The target was a TA system VapC family ribonuclease toxin from Prosthecobacter sp.

Target sequence: MIFIDANLLIYAVNADAPLHLHAKTWVQETLNGHRGPVALSWFSLVAFVRIITNSRIIIAPRSLDEALQLVNAWLTLPAVRLIEPGPGHAHHFEAICRATKAHGNLVTDAHLAALAIEHDLELASCDTDFARFPGLRWINPLQNLE

Starting minibinder: GLSAFERFLERVAGEKDPDVAIRLLQKEALKGRSVKDPKKRKKLYELARKFMSEDDADDLVELLKAQ

Here is the predicted structure of the unmutated complex.
């Protein structure tokens, strides 16, 4: 089961992103179940809403209402599964942080990696830092498109 | 000569109008440049902080890391 990183959601919605059209196609197909069930987490959805509404980051930002409508639409799709940290999350998170000596922003990536490992997911992200996490299954769906 | 990234940083740093500087930062993100090098990310963060909050600068740099 694929777990989608926030950055792919942002690229799929932000028309000004360099790989917007490729991200849009891949994300739409995946959320519509073309690759089976797909996981989202509130950690990624909160990051999506925070970034897509921010005029300091996005040239043509979405309103809060538009961003929340998108999130609600995704959560109602039959293929979408909302995942959350379970009882084992703390163990996976500690193990990954120690194995990578994570600090700063890498700790945020370690949380996503732990969530993917806990739920036996394949993390879809353009961020190559995910190659650093032992035991993580990671794909870059936009790799080699340029 | 200066790299394309270093020329970009100098252009933004020389901009007197903060709104123009922010748009230059946003447009650079749109050119698909990956900022995977931690040293380059630090330079970009420090520059962005001149025009936006710490949280906004972190979010901008994190978005660029994913490319």
């Amino acid at each position: 089961m694929i777990f989608i990183d926030a950055n792919l959601l942002i690229y799929a919605v932000n028309a000004d992103a360099p790989l917007h059209l490729h991200a849009k196609t891949w994300v739409q197909e995946t959320l519509n179940g073309h690759r089976g069930p797909v996981a989202l987490s509130w950690f990624s959805l909160v990051a999506f809403v925070r970034i897509i509404t921010n005029s300091r980051i996005i040239i043509a930002p979405r309103s809060l209402d538009e961003a929340l409508q998108l999130v609600n639409a995704w959560l109602t799709l039959p293929a979408v599964r909302l995942i959350e940290p379970g009882p084992g999350h703390a163990h996976h998170f500690e193990a990954i942080c120690r194995a990578t000596k994570a600090h700063g922003n890498l700790v945020t990536d370690a949380h996503l990696a732990a969530l993917a490992i806990e739920h036996d997911l394949e993390l879809a992200s353009c961020d190559t830092d995910f190659a650093r996490f032992p035991g993580l299954r990671w794909i870059n769906p936009l790799q080699n498109l340029e | 000569g200066l790299s394309a990234f270093e020329r970009f940083l100098e252009r933004v740093a020389g901009e007197k109008d903060p709104d123009v500087a922010i748009r230059l930062l946003q447009k650079e993100a749109l050119k698909g440049r990956s900022v995977k090098d931690p040293k380059k990310r630090k330079k970009l963060y420090e520059l962005a902080r001149k025009f936006m909050s710490e949280d906004d600068a972190d979010d901008l740099v994190e978005l660029l890391k994913a490319q």

Every structure and binding outcome described here was computed, not measured.

The first step changed the binder's lysine 65 to arginine and alanine 66 to leucine. Lys65, in helix 4, had formed salt bridges with target Asp109, Asp127 and Asp129, while Ala66, just past the helix, lay against target Asn7, Tyr11 and Cys126. The prediction was that the pair weakened binding. The variant could not be placed reliably, perhaps because the larger side chains crowded the site.

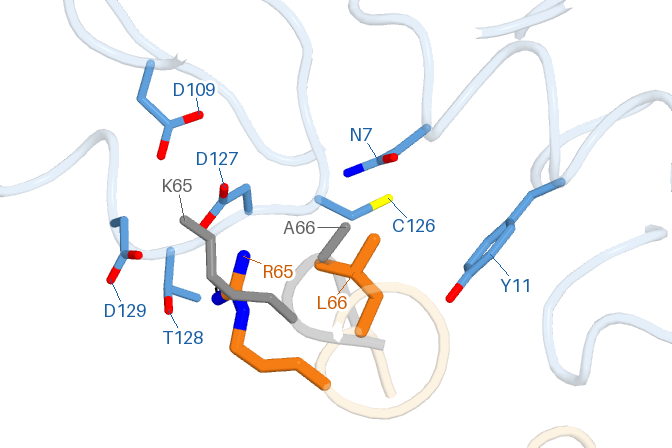
Lysine 65 to arginine and alanine 66 to leucine near target Asn7, Tyr11 and Asp127, with old side chains gray, new ones orange and target residues blue. Here and below, any dashes link polar atoms that lie close in one sampled model; the text counts only contacts that most of the models share.

The next step changed lysine 65 to arginine alone, at the same cluster of target aspartates. This variant was predicted to bind about as well as the parent sequence, which was retained. Arg65 kept the positive charge and the salt bridges to Asp127 and Asp129, casting suspicion on Leu66 for the earlier loss.

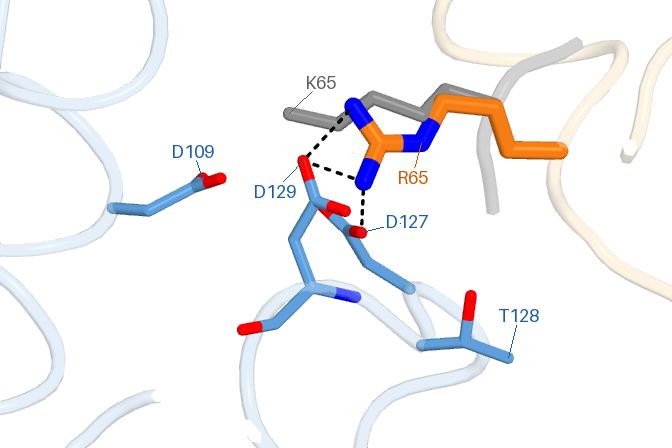
Lysine 65 to arginine beside target Asp109, Asp127 and Asp129.

Leucine 64 to methionine came with alanine 66 to serine. Leu64, in helix 4, had no steady target contact, while Ala66 touched target Asn7, Tyr11 and Cys126. As modeled, binding appeared essentially unaffected, and neither substitution was kept. The small Ser66 hydrogen-bonded to target Tyr11, possibly offsetting lost packing, such as that between binder Leu63 and target Ile10.

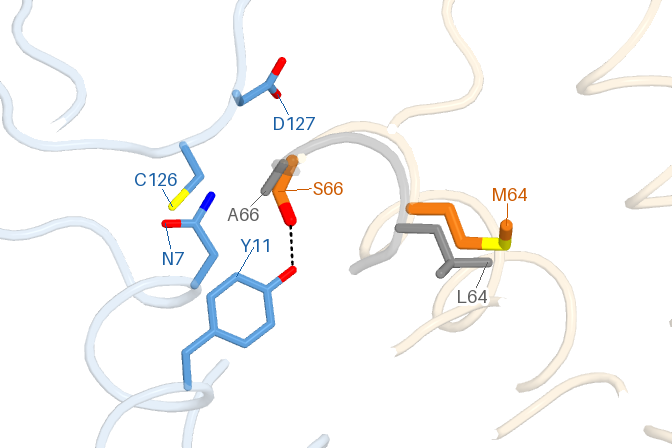
Leucine 64 to methionine and alanine 66 to serine, with target Asn7, Tyr11, Cys126 and Asp127.

Arginine 33 to lysine, in a binder loop, accompanied arginine 49 to lysine, in helix 3. Neither arginine had steadily touched the target. Once these were introduced, the design became a tighter binder in the prediction, and both entered the parent sequence. Binder Asp58 gained a hydrogen bond to target Asn105, but the lysines made no lasting contacts, so the cause was unclear.

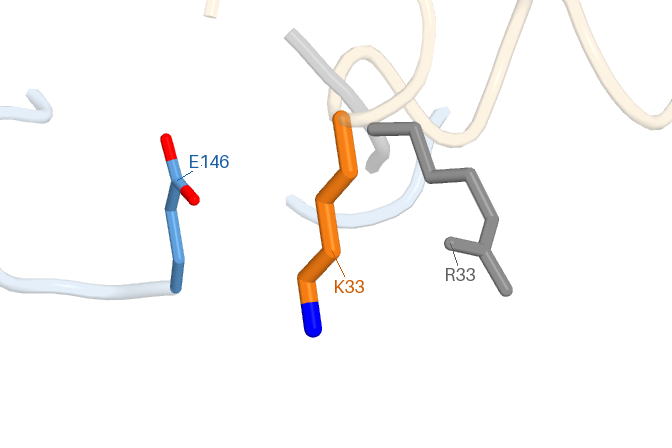
Arginine 33 to lysine, with target Glu146.

The following step changed leucine 63 to phenylalanine and lysine 65 to glycine. Leu63, in helix 4, had rested on target Ile10 and Tyr11, with a backbone hydrogen bond to the latter, and Lys65 had paired with the aspartates. The computed result was a loss in binding relative to the parent sequence. Phe63 touched target Ile10 and Ile51 but left Tyr11, and Gly65 had no steady partner. Lost salt bridges, altered packing or glycine's tendency to loosen helices could each have contributed.

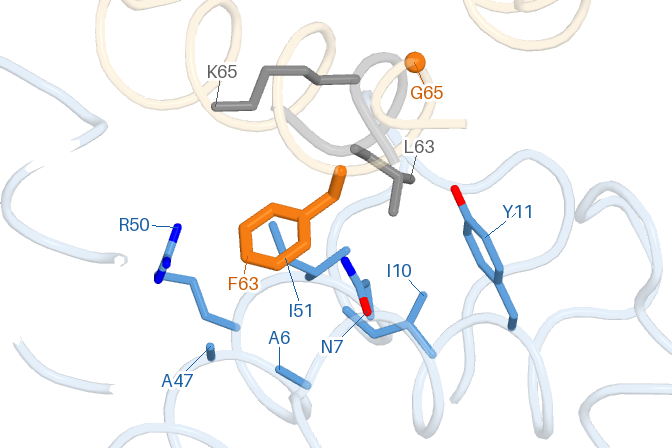
Leucine 63 to phenylalanine and lysine 65 to glycine, with target Ile10, Tyr11 and Ile51.

Glutamine 26 to phenylalanine was combined with lysine 65 to arginine, again at the aspartates. Gln26, in helix 2, had hydrogen-bonded to the backbone of target Ser55 and Arg56 and nestled against Arg56, Ile57 and Ile59. The expectation was that these greatly weakened binding, and they were discarded. No dependable complex emerged. Arg65 had been tolerated alone, so the likelier cause was Phe26, whose ring could not replace those hydrogen bonds.

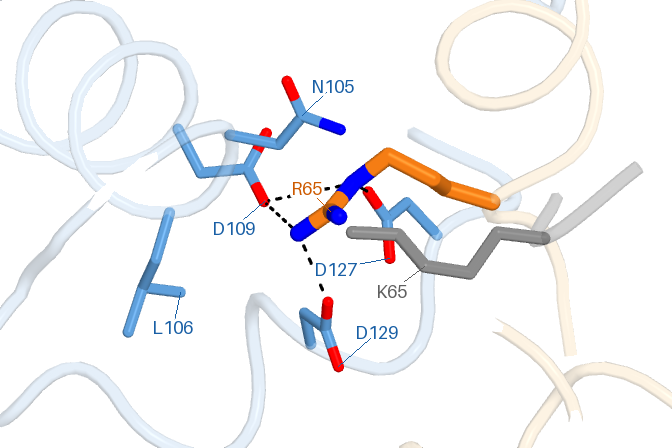
Lysine 65 to arginine near target Asn105, Asp109, Asp127 and Asp129.

Next came leucine 30 to arginine and leucine 63 to methionine. Leu30, in helix 2, had touched target Asp16, and Leu63 had contacted target Ile10 and Tyr11. This variant's interface was predicted to bind worse, leaving the parent sequence in place. Arginine might have paired with Asp16, but the binder's position was too uncertain to reveal contacts or separate the two effects.

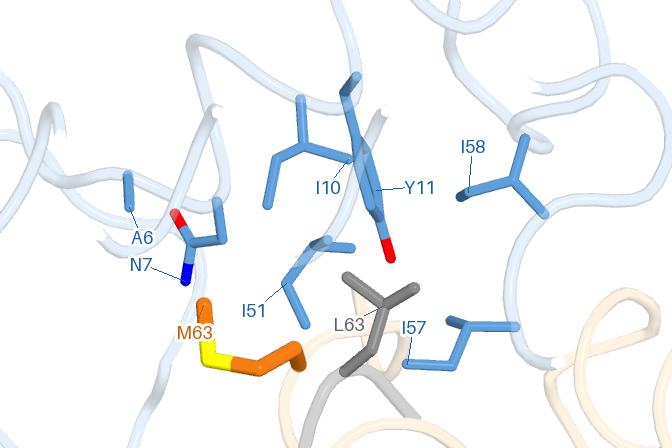
Leucine 63 to methionine among target Ile10, Tyr11, Ile51 and Ile57.

Glutamine 26 to serine then replaced only the side chain that bonded to the backbone of target Ser55 and Arg56. In the model it appeared to impair binding severely and was dropped. No trustworthy arrangement was found. Serine can form hydrogen bonds, but was probably too short to reach that loop or cover its isoleucines.

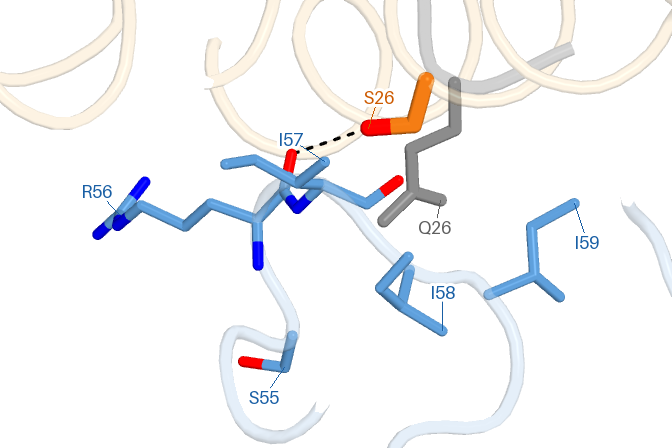
Glutamine 26 to serine beside the target loop from Ser55 to Ile59.

Glutamine 26 to histidine altered the same contact with the target loop. With it, the design became a far weaker binder in the prediction, and Gln26 stayed. The placement was again unreliable. Histidine is polar and nearer glutamine's size, so the site seemed also to require the geometry of a flexible chain ending in an amide.

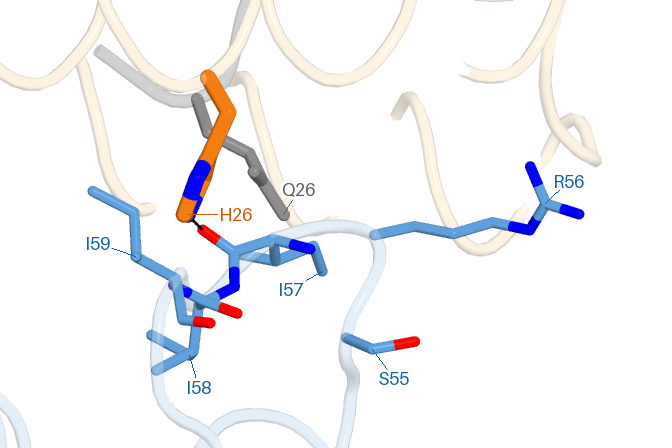
Glutamine 26 to histidine facing target Ser55, Arg56, Ile57 and Ile59.

Glutamate 62 to lysine was paired with leucine 63 to methionine. Glu62, in helix 4, had hydrogen-bonded to target Asn105 but sat near the like-charged Asp127, while Leu63 lay on target Ile10 and Tyr11. Computed binding fell below that of the parent sequence. Lys62 traded Asn105 for salt bridges with target Asp109 and Asp127, and Met63 kept its backbone bond but shifted toward target Ile57 and Ile58. The better charge match may not have repaid the contacts given up.

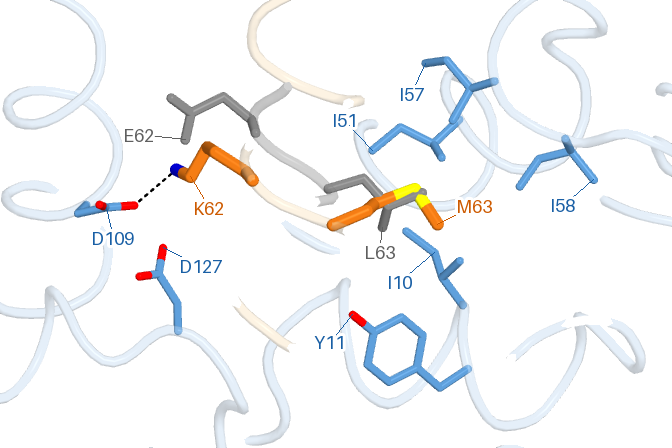
Glutamate 62 to lysine and leucine 63 to methionine, with target Ile10, Tyr11, Ile57, Asp109 and Asp127.

Another step changed glutamine 26 to valine and lysine 33 back to arginine. Gln26 had gripped the target's Ser55 loop, whereas Lys33 had no steady partner. The pair was expected to weaken binding sharply and was set aside. The complex could not be modeled with confidence. Arg33 had been compatible with the starting interface, which pointed to the short, nonpolar valine.

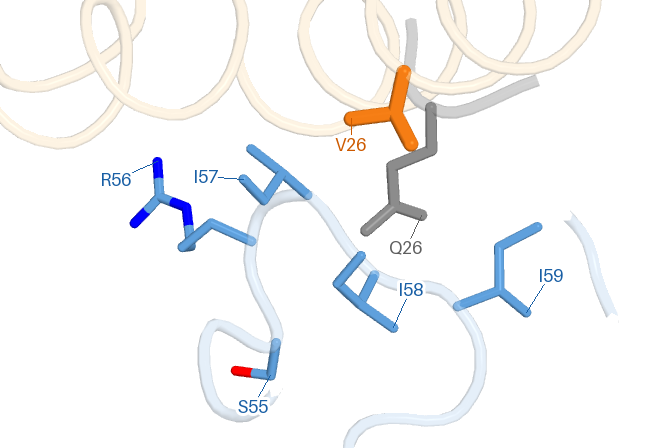
Glutamine 26 to valine next to target residues Ser55 to Ile59.

Isoleucine 22 to glutamate came with glutamine 67 to methionine. Ile22, in helix 2, had leaned on target Arg56, and the terminal Gln67 had only grazed target Tyr11. This variant was predicted to bind far worse and was not kept. It had no well-defined position on the target. Arg56 may have needed nonpolar cover more than an opposite charge, though neither substitution was tested alone.

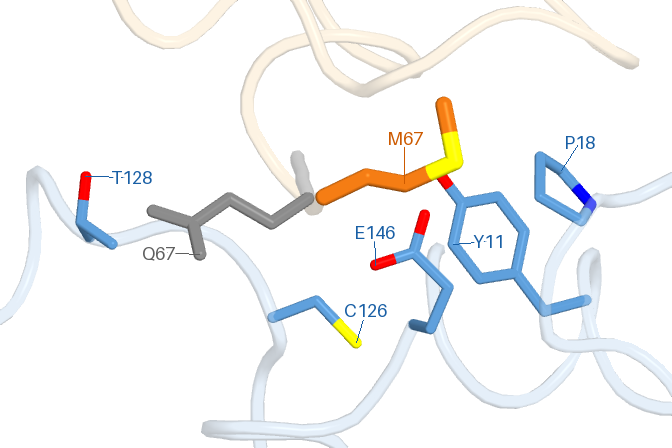
Glutamine 67 to methionine near target Tyr11, Pro18 and Cys126.

Leucine 30 to serine was tried with alanine 66 to threonine. In the parent sequence, Leu30 touched target Asp16, and Ala66 touched target Asn7 and Asp127. The modeled pair appeared to impair binding and was dropped. Ser30 still met Asp16, but Thr66 lay against target Tyr11 and Cys126, and binder Leu63 lost its packing against Tyr11. The branched threonine may have crowded this corner, or serine may have buried too little surface.

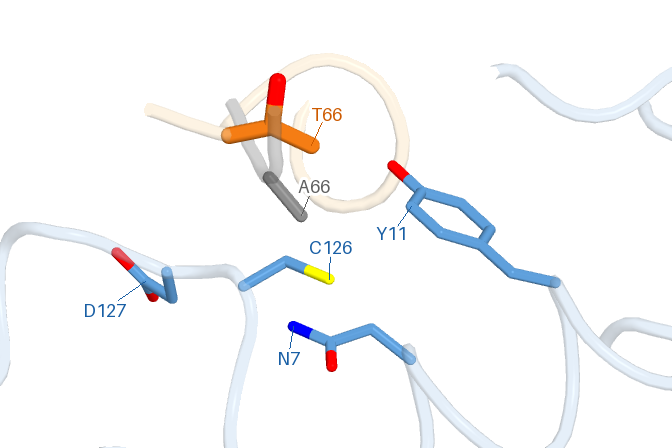
Alanine 66 to threonine among target Asn7, Tyr11, Cys126 and Asp127.

Leucine 60 to tyrosine accompanied glutamine 67 to methionine. Leu60, in helix 4, had rested on target Ile57, while Gln67 skimmed target Tyr11. Once both were introduced, the design became a weaker predicted binder, so the parent sequence stood. Tyr60 still touched Ile57, and Met67 met Tyr11 through packing and a backbone hydrogen bond. However, binder Asp58 and Glu62 lost their bonds to target Asn105, suggesting that the bulkier tyrosine had shifted the helix.

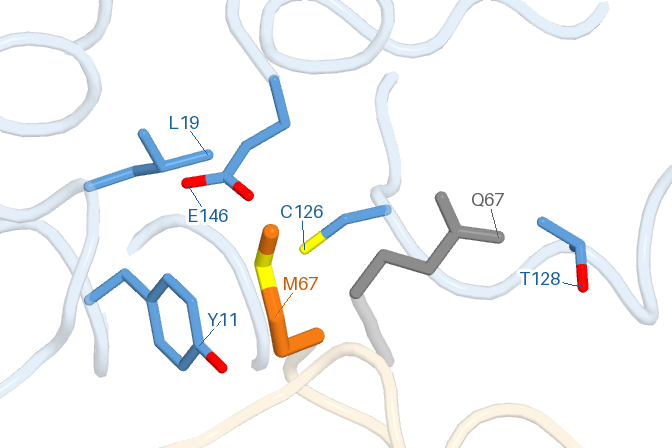
Glutamine 67 to methionine with target Tyr11, Leu19 and Cys126.

Leucine 30 to tryptophan was then combined with glutamine 67 to methionine. Leu30 had reached only target Asp16, and Gln67 had just brushed target Tyr11. The computed result was a large gain in binding, and both joined the parent sequence. Trp30 spread across target Tyr11, Asn14, Ala17, Ile58 and Ile59 and hydrogen-bonded to the backbone of Ile57, while Met67 lay against Tyr11 and Pro18. Binder Leu63 lost its hold on Tyr11, and Lys65 its salt bridge to target Asp109. The broad indole ring plausibly filled a surface that leucine had left open, although Met67 may have shared the credit.

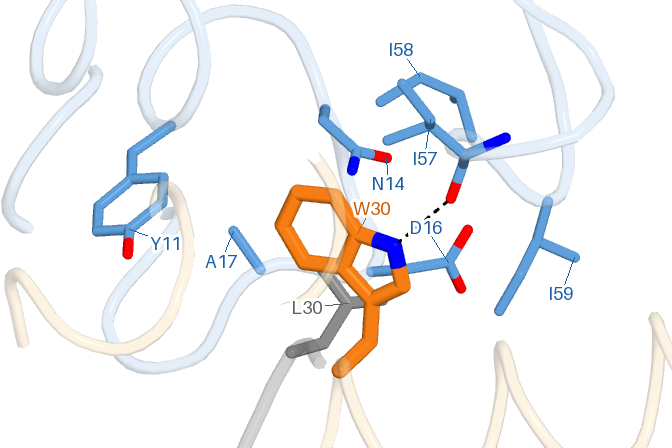
Leucine 30 to tryptophan among target Tyr11, Asn14, Ala17 and Ile57 to Ile59.

Leucine 64 to isoleucine changed a helix 4 residue that now lightly touched target Tyr11. The prediction was that it strengthened binding, and it was carried forward. Ile64 itself still only grazed Tyr11, but binder Gln26 gained a hydrogen bond to the backbone of target Ile58, and Leu63 recovered its backbone bond to Tyr11. The benefit was probably indirect, through how the helices sat.

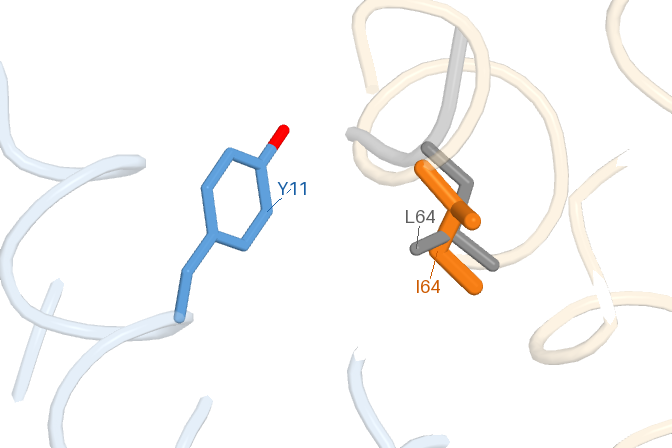
Leucine 64 to isoleucine beside target Tyr11.

Proline 18 to glutamate, in helix 2, came with serine 34 to proline, in a binder loop. Neither original residue had steady target contacts. This variant was predicted to bind worse and was not adopted. The new residues also stayed clear, while binder Glu62 regained target Asn105 and Leu63 lost target Asn7. These contacts did not clearly explain the decline, though exchanging prolines could have disturbed the backbone.

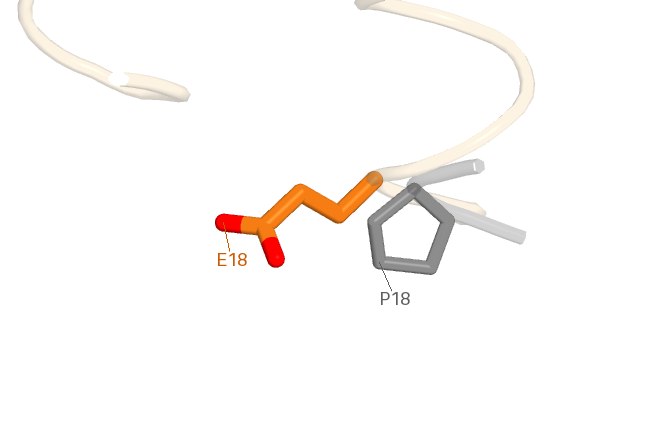
Proline 18 to glutamate, with no target residue close enough to draw.

The best design therefore carried Trp30, Lys33, Lys49, Ile64 and Met67. It had a confidently modeled interface and was predicted to bind far better than the starting design.

Final sequence: GLSAFERFLERVAGEKDPDVAIRLLQKEAWKGKSVKDPKKRKKLYELAKKFMSEDDADDLVELIKAM

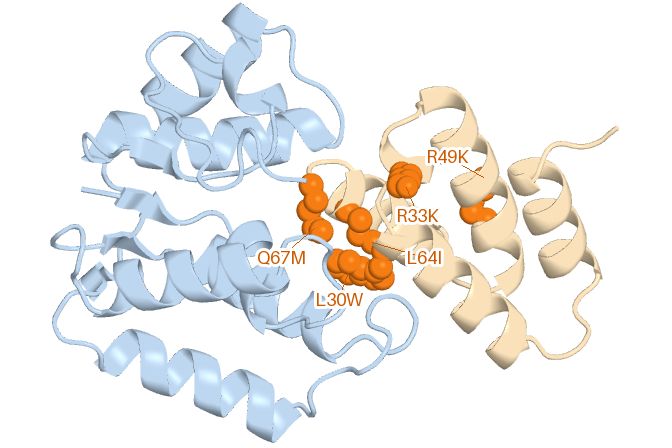
The final complex, with the target pale blue, the binder pale orange and side chains that differ from the start as orange spheres.

The predictions favored a binder that held the target's loop from Ser55 to Ile59 with both hydrogen bonds and nonpolar surface. On binder helix 2, that meant glutamine at 26 to meet the exposed backbone, tryptophan at 30 to span from that loop to Tyr11, and probably a hydrophobic residue at 22 against Arg56. On helix 4, Asp56, Asp58 and Asp59 supplied polar links to target Asn54, Asn105 and Arg50 respectively, while leucines at 60 and 63 covered target Ile57 and Ile10. Isoleucine suited position 64, a small residue suited 66, and methionine at 67 covered target Tyr11, Ala17 and Pro18.

The predictions argued most strongly against replacing Gln26. Less certainly, because the substitutions came in pairs, they disfavored charge at 22 or 30, aromatics at 60 or 63, methionine at 63, glycine at 65 and anything larger than serine at 66. Extra positive charge facing the target's aspartates brought no evident benefit, and Lys65's salt bridges were absent from the best design's interface.